User: My starting design is an antibody Fv against Metal_3596, a YcgL domain-containing protein from Methylomicrobium. How does it sit?

Target: MHCFIYKSLQKQDLYLFLRNQDDFSCLPEALKASLGRMEFVFSLEVTPERKLASADPVSVINNLNERGYFLQLPPVLTKPATLQ

Starting design: VH: EVQLQQSGPELVQPGASVKISCKTSGYNIADLVIHWVKQSHGKSLEWIGGILLNLGIISYKQSFKDKATLTVDKSSSTAYMELNSLTSEDSAVYYCATKNLKYWGQGTLVTVSA VL: DILLTQSPAILSVSPGERVSFSCRASQSIGRSLHWFQQRINGSPRLLIEYASNLLSGIPSRFSGSGSGTDFTLTINSVESEDIADYYCQQNYGSPLTFGSGTKLEIK

Structure prediction before any mutation:
């Protein structure tokens, strides 16, 4: 699956994968407003076998197919601070 | 600010490989997108590819997919580009750059001798 | 690939003159067009990002304008230190691409 990677100019280590180039219309309005300006990084071919350091490629593909985007949060924000 | 220091010039034979280093300072390399750019003598700049270490993602321009290999060593804050099966057409200055091409290395001259 | 066409290939002007560099994209790229200066034996230096945003430390005689497909870099009073090649570059799409450059010569 071909997708387009954008980097937040405001929030460190926050990345957005889009199914369609420059198509931010698929984002919920609250999310779109909170992300601010995004800067294009490069495009990528994602397959289920592609190794990603901090994301499951199948999950990325499923989100891109279902919603048109995949939001990769910074690793610190994904750390479970309140398990149990 | 970010500083990028590249390895020195290379004189190599056709068919050989070369590995160019790009040492970063002033910023955590894991938080960078490192781009590599080729400039042949008297010609414009050509994007080779980029590496986004935080996500483990590498993207290549199609024409460079079988020519270049991009890697990063986090412990030394150094990015690498390896060029294989060198020909005279690979003779060029190679740059690393980051922060959306705001910061550039000094360039590495690769000369492939006949 | 998004083609960036720069014209003219060479500009030759006298010190103090106003000069403009043209860059045309093969498709609309919004404002995702950036300008670089490269002096002889030097690395590229980012002057202007996103069509018109002057980088910190770049002299105010440099300015940029345009959007969509047509972009202009302007030096309103050329100085001898401005002798260089100038490139436009887009980050709207992949691969990232550069124009062929315009050489600025000072008489």
């Amino acid at each position: 699956m071909h997708c387009f990677i954008y980097k937040s100019l405001q929030k460190q280590d926050l990345y957005l994968f889009l199914r369609n180039q420059d198509d931010f219309s698929c984002l919920p309005e609250a999310l779109k407003a909170s992300l601010g300006r995004m800067e294009f990084v490069f495009s990528l071919e994602v397959t289920p076998e592609r190794k990603l350091a901090s994301a499951d490629p199948v999950s990325v593909i499923n989100n891109l197919n279902e919603r048109g985007y995949f939001l990769q949060l910074p690793p610190v924000l994904t750390k479970p601070a309140t398990l149990q | 600010e970010v500083q990028l220091q590249q390895s020195g010039p290379e004189l190599v034979q056709p068919g050989a490989s070369v590995k160019i280093s790009c040492k970063t300072s002033g910023y955590n390399i894991a938080d960078l997108v490192i781009h590599w750019v080729k400039q042949s003598h008297g010609k414009s700049l050509e994007w080779i590819g980029g590496i986004l270490l935080n996500l483990g993602i590498i993207s290549y321009k199609q024409s460079f997919k079988d020519k270049a290999t991009l890697t990063v060593d986090k412990s030394s804050s150094t990015a690498y580009m390896e060029l294989n099966s060198l020909t005279s057409e690979d003779s060029a200055v190679y740059y690393c750059a980051t922060k959306n091409l705001k910061y550039w290395g000094q360039g590495t001259l690769v000369t492939v001798s006949a | 690939d998004i083609l960036l066409t720069q014209s003219p290939a060479i500009l030759s002007v006298s010190p103090g003159e106003r000069v403009s560099f043209s860059c045309r994209a093969s498709q609309s790229i919004g404002r995702s067009l950036h300008w670089f200066q490269q002096r002889i034996n030097g690395s590229p230096r980012l002057l202007i990002e996103y069509a018109s945003n002057l980088l910190s430390g770049i002299p105010s005689r440099f300015s940029g304008s345009g959007s969509g497909t047509d972009f202009t870099l302007t030096i309103n009073s050329v100085e001898s230190e401005d002798i260089a090649d100038y490139y436009c570059q887009q980050n709207y799409g992949s691969p990232l691409t550069f124009g062929s450059g315009t050489k600025l010569e000072i008489k």

Model: The heavy chain (HC) lays Leu55 and Ile57 of CDR-H2 across a hydrophobic patch that includes target Ile5, Tyr15, Phe17 and Phe42. The light chain (LC) meets target Gln21, Phe40 and Ser43 through CDR-L3, and both chains hydrogen-bond to target Glu39. Numbering is sequential along each chain. All structures and binding effects here are computed and would need experimental confirmation.

User: HC Val33 rests against target Val41. Would you estimate that valine 33 to tyrosine strengthens, weakens or preserves binding?

Model: Weakens it greatly, by this estimate, so the starting design remains the incumbent, the best so far. The ring reaches target Val41 and Phe42, but the binder shifts and HC Trp47 and Ser59 lose that phenylalanine. Tyrosine probably crowds its neighbours.

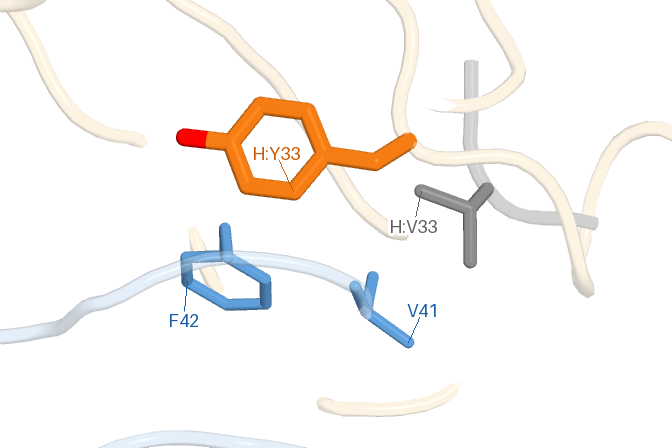
HC valine 33 to tyrosine, with the old side chain gray, the new one orange, and target Val41 and Phe42 blue. Here and below, any dashes link polar atoms that lie close in one sampled model; the description keeps to bonds found in a majority of the models.

User: HC Leu55 touches target Tyr15, Phe17 and Gln72, and shares a backbone hydrogen bond with target Ala53. How would leucine 55 to tyrosine change the interaction?

Model: It would weaken it sharply, by prediction. No reliable binding arrangement emerges; the site may suit a compact side chain better than a long ring.

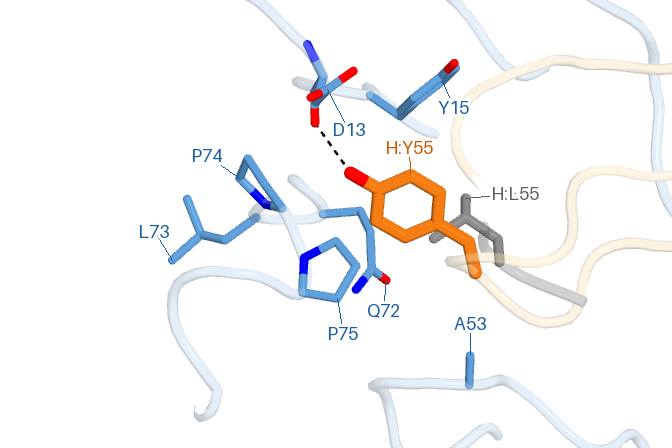
HC leucine 55 to tyrosine, near target Tyr15, Ala53 and Gln72.

User: LC Ser94 lies against target Phe40 and hydrogen-bonds to target Ser43. Does a variant with LC serine 94 to tyrosine and HC leucine 55 to asparagine bind better or worse than the incumbent?

Model: Far worse; predicted binding drops, and the binder cannot be placed with confidence. Lost hydrophobic packing at HC 55 or added bulk at LC 94 could be responsible.

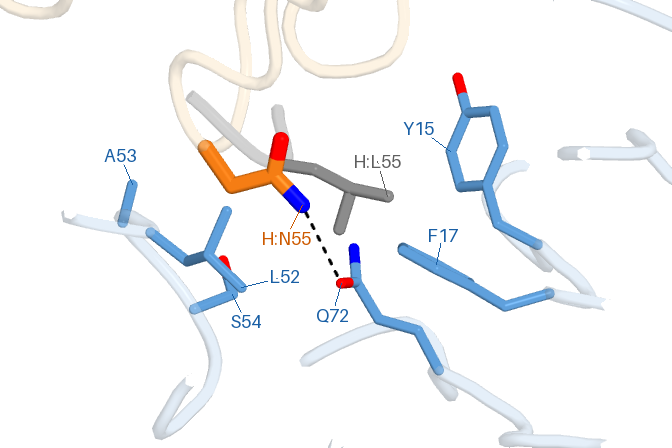
HC leucine 55 to asparagine, near target Tyr15, Phe17 and Gln72.

User: HC Ser59 touches target Phe42 and bonds to the target's Ser43 backbone, while LC Leu96 covers target Phe40. What verdict would you give HC serine 59 to tyrosine with LC leucine 96 to arginine?

Model: Strongly unfavourable; computed binding goes down. There is no dependable pose to inspect, but extra bulk and a partly buried charge may both fit poorly against these phenylalanines.

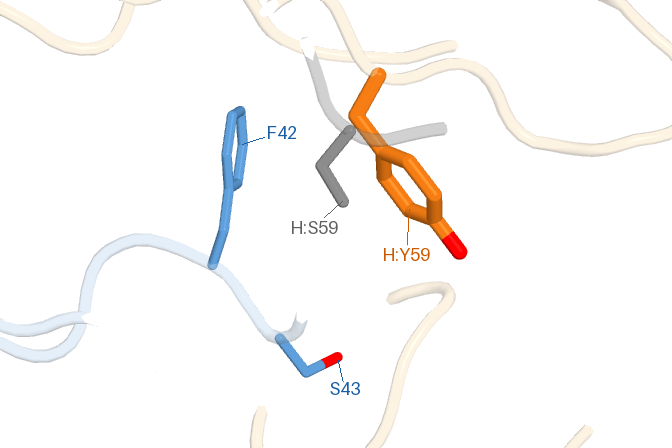
HC serine 59 to tyrosine, beside target Phe42 and Ser43.

User: HC Gly50 only grazes target Phe42. What are HC glycine 50 to alanine and HC leucine 55 to isoleucine likely to do together?

Model: Likely nothing to predicted binding. In a shifted pose, HC Ala50 meets target Phe42, and HC Ile55 trades target Phe17 for Ile5 while keeping its backbone bond. HC Lys99 gains a salt bridge to target Glu39 as HC Asn100 lets go of it, so gains and losses seem to cancel.

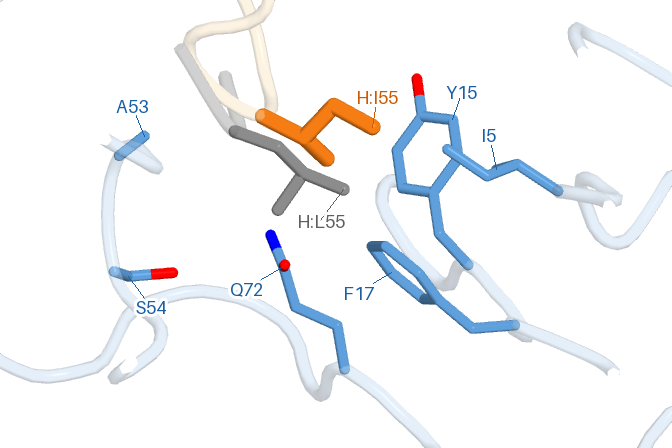
HC leucine 55 to isoleucine, among target Ile5, Tyr15, Phe17 and Gln72.

User: How would you describe the impact of LC serine 94 to glycine, at the contact with target Phe40 and Ser43?

Model: Negligible, most likely, in the prediction. Glycine only brushes those residues and loses both hydrogen bonds to target Ser43. Those bonds may add little, perhaps because water can replace them.

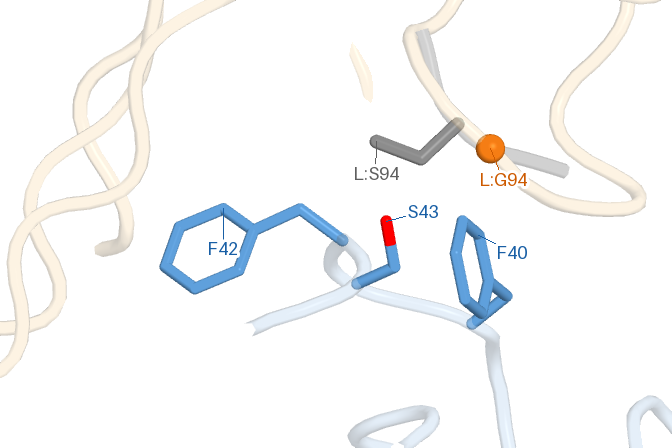
LC serine 94 to glycine, beside target Phe40, Phe42 and Ser43.

User: LC Asn91 hardly reaches target Glu39 and Phe40. Does LC asparagine 91 to threonine, with HC glycine 50 to aspartate, strengthen, weaken or preserve binding?

Model: Weakens it severely, by this estimate, leaving no trustworthy pose. Burying an acid beside target Phe42 is a plausible cause, though the two mutations cannot be separated.

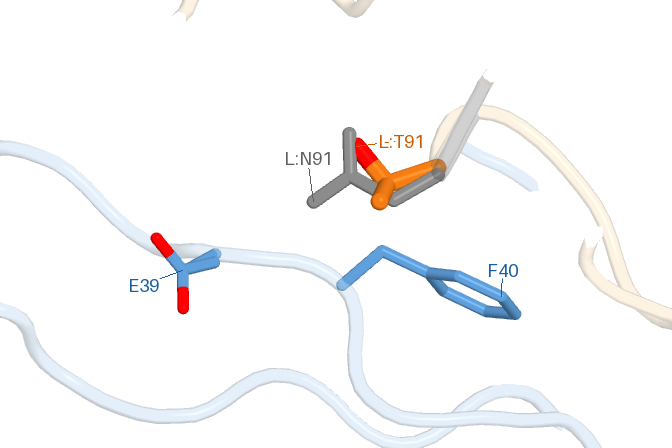
LC asparagine 91 to threonine, overlaid on the earlier pose beside target Glu39 and Phe40.

User: HC Asn54 hydrogen-bonds to target Asp13. How would asparagine 54 to glutamate change the interaction?

Model: It likely wouldn't change it, as modelled, and the starting design stays the incumbent. Glutamate contacts target Asp13 and hydrogen-bonds to target Tyr15, but repulsion between the two acids may offset the gain.

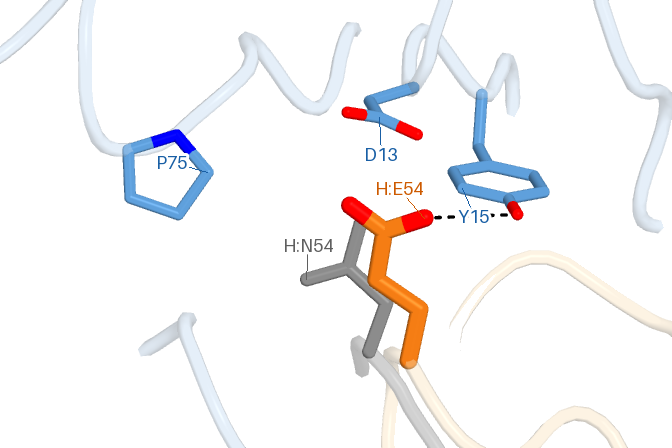
HC asparagine 54 to glutamate, near target Asp13 and Tyr15.

User: HC Tyr27 makes no consistent target contact, and HC Ile58 bonds to target Arg50 through its own backbone. Is a variant with tyrosine 27 to tryptophan and isoleucine 58 to tyrosine better or worse?

Model: Better; predicted binding improves, and both mutations carry forward in a new incumbent. HC Tyr58 keeps the backbone bond and now lies against target Arg50, although HC Asn54 loses its bond to target Asp13. HC Trp27 still has no steady contact. Aromatic rings pack well on arginine, which may explain the gain, but neither mutation is tested alone.

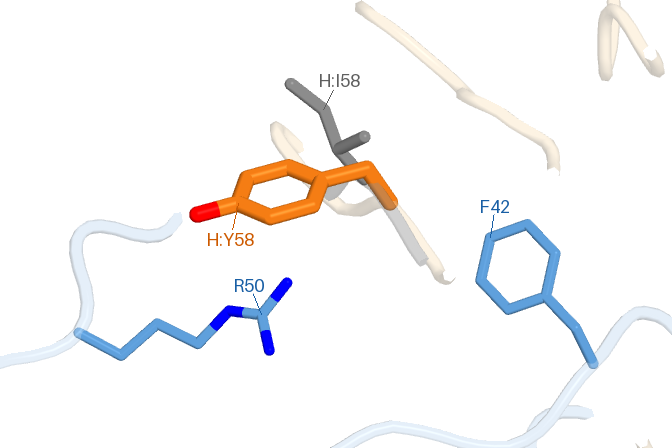
HC isoleucine 58 to tyrosine, with target Phe42 and Arg50.

User: LC Tyr92 leans on target Gln21 and Asp22, and its backbone bonds to that glutamine. What is your verdict on tyrosine 92 to asparagine?

Model: Unfavourable; expected binding goes down. Asparagine hydrogen-bonds to target Gln21, but the packing is gone, and the shifted binder loses bonds from HC Tyr58 and Ser59. The ring probably helps steady the whole Fv.

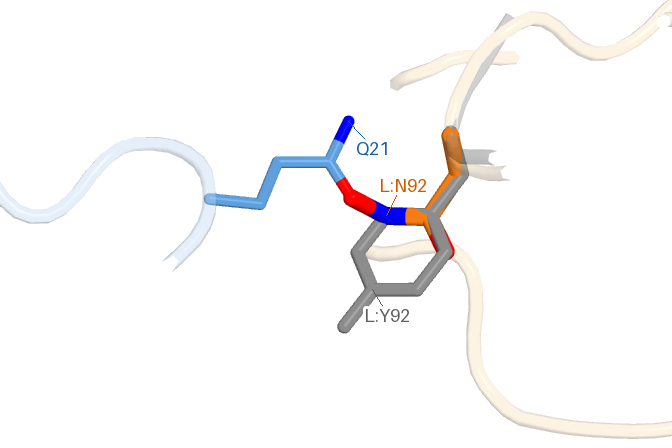
LC tyrosine 92 to asparagine beside target Gln21, with the old binder overlaid on the new pose.

User: LC Tyr50 hydrogen-bonds to target Glu39. What is LC tyrosine 50 to glycine, together with HC glycine 50 to lysine, likely to do?

Model: Likely diminish binding greatly, according to the prediction, which finds no convincing placement. Lysine may be too long and charged for the space by target Phe42, and removing the tyrosine could add to the cost.

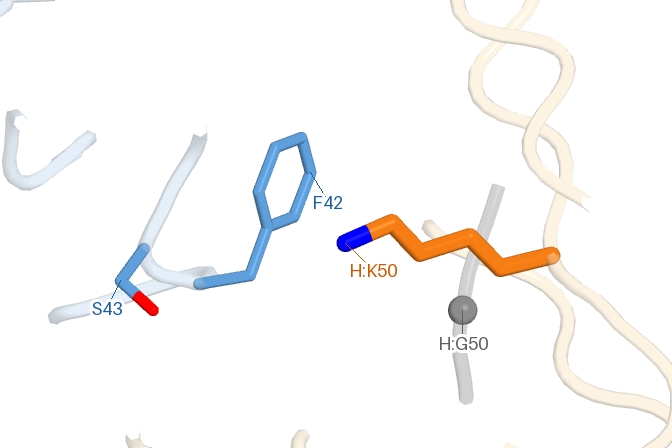
HC glycine 50 to lysine, near target Phe42 and Ser43.

User: In the incumbent, the HC Leu55 side chain touches target Tyr15 and Gln72. How would you describe the impact of HC leucine 55 to isoleucine with LC tyrosine 50 to arginine?

Model: Negligible, most likely, on computed binding, so neither is kept. HC Ile55 adds target Ile5, and LC Arg50 exchanges the bond to target Glu39 for a salt bridge with target Asp22. The binder shifts, and lost hydrogen bonds from HC Ser59 and Asn100 may balance the additions.

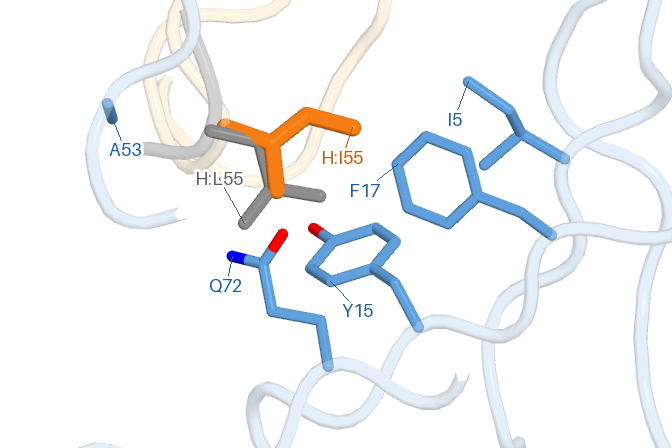
HC leucine 55 to isoleucine, with target Ile5, Tyr15, Ala53 and Gln72.

User: HC Tyr58 sits on target Arg50, and LC Tyr92 on target Gln21 and Asp22. What is your estimate for HC tyrosine 58 to isoleucine with LC tyrosine 92 to lysine?

Model: The pair weakens binding, by this estimate. HC Ile58 keeps only its backbone bond, and LC Lys92 moves to target Phe4 as the pose changes. Losing either ring's packing could account for it.

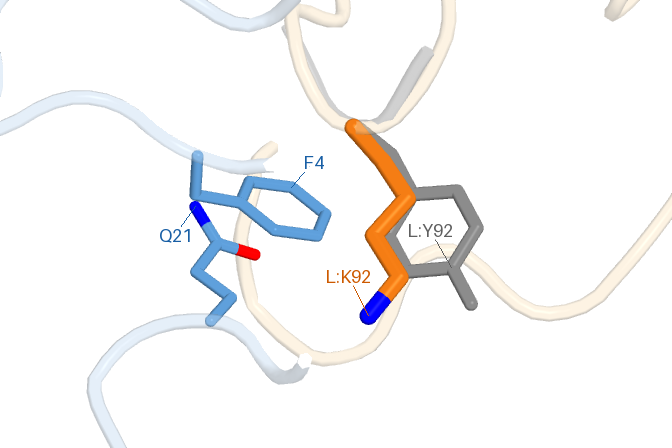
LC tyrosine 92 to lysine near target Phe4 and Gln21, with the old binder overlaid on the new pose.

User: How would HC glycine 50 to alanine, beside target Phe42, and LC serine 94 to lysine, beside target Ser43, change the interaction?

Model: They would weaken it, as modelled. Both new side chains meet target Phe42 in a shifted pose, but LC Lys94 loses the serine's hydrogen bonds and approaches target Arg50. Since glycine is tolerated at LC 94, bulk or charge repulsion seems a likelier cause than the missing bonds, though the alanine may contribute.

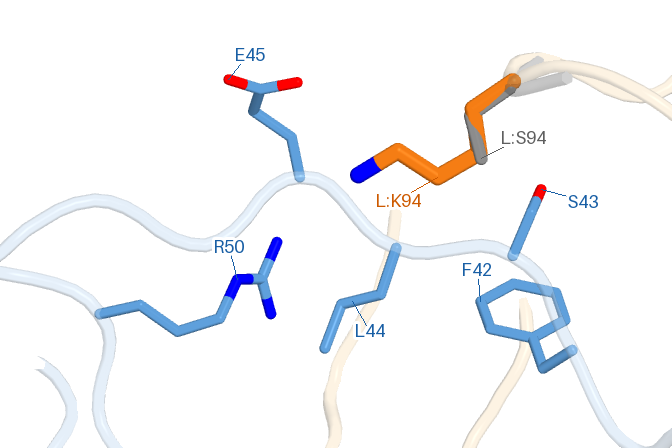
LC serine 94 to lysine near target Phe42, Ser43 and Arg50, with the old binder overlaid on the new pose.

User: HC Leu53 only skims target Ala53. Does the leucine 53 to glycine variant bind better or worse than the incumbent?

Model: Better; predicted binding improves, and this becomes the incumbent. Glycine has the same faint contact, so the contacts don't explain the gain. It may let the loop settle with less strain.

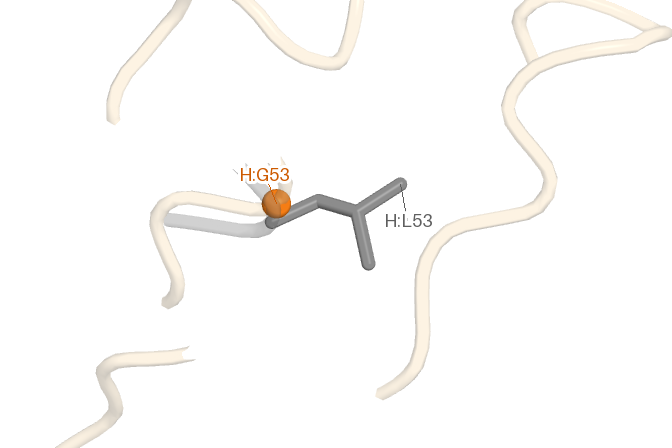
HC leucine 53 to glycine, with no target residue near enough to draw.

User: LC Gly93 scarcely meets target Gln21 and Phe40, and HC Leu55 still touches target Tyr15 and Gln72. What verdict would you give LC glycine 93 to leucine with HC leucine 55 to tyrosine?

Model: Very unfavourable; computed binding falls steeply. HC Tyr55 keeps those contacts and bonds to the target's Asp13 backbone, while LC Leu93 rests on target Gln21. However, HC Ile57 loses target Ile5, and LC Leu96 loses target Phe40. The added bulk probably disturbs existing packing, consistent with this tyrosine's earlier result alone.

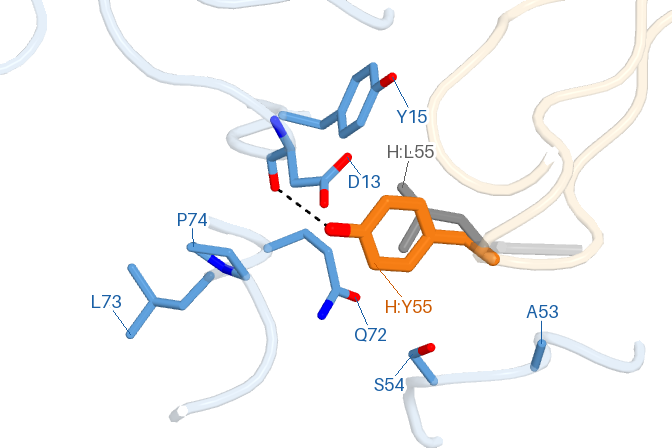
HC leucine 55 to tyrosine, among target Asp13, Tyr15, Ser54 and Gln72.

User: Which design comes out best overall?

Model: The one with HC tyrosine 27 to tryptophan, leucine 53 to glycine and isoleucine 58 to tyrosine. It is predicted to bind far better than the start, with moderate confidence in its interface.

Final design: VH: EVQLQQSGPELVQPGASVKISCKTSGWNIADLVIHWVKQSHGKSLEWIGGILGNLGIYSYKQSFKDKATLTVDKSSSTAYMELNSLTSEDSAVYYCATKNLKYWGQGTLVTVSA VL: DILLTQSPAILSVSPGERVSFSCRASQSIGRSLHWFQQRINGSPRLLIEYASNLLSGIPSRFSGSGSGTDFTLTINSVESEDIADYYCQQNYGSPLTFGSGTKLEIK

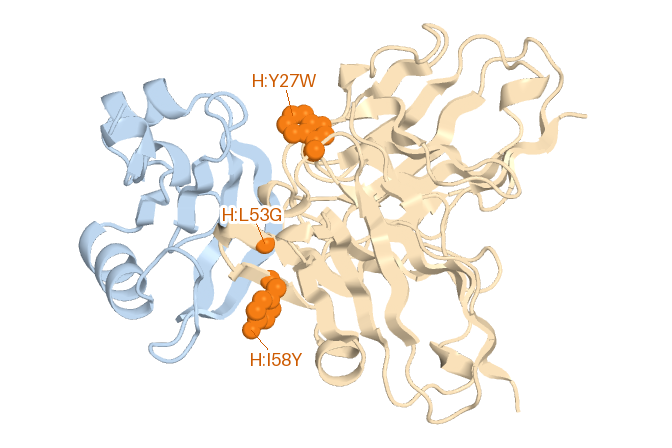
The final complex, with the target pale blue, the binder pale orange and the side chains that differ from the start as orange spheres.

User: What does this target want from a binder?

Model: The predictions favour compact hydrophobic side chains against the target's strands: HC Val33, Leu55 and Ile57 and LC Leu96 cover target Tyr15, Phe40, Val41 and Phe42. Isoleucine also appears acceptable at HC 55. On the target's loops they favour aromatic rings, with LC Tyr92 on target Gln21 and Asp22 and, probably, HC Tyr58 on target Arg50. Glycine is preferred to leucine at HC 53, and serine or glycine serves at LC 94.

They argue against tyrosine at HC 33 or 55 and against giving up the ring at LC 92. Less certainly, because those mutations come in pairs, they discourage bulky or charged replacements at HC 50 and 59 and LC 94 and 96, around target Phe40 and Phe42.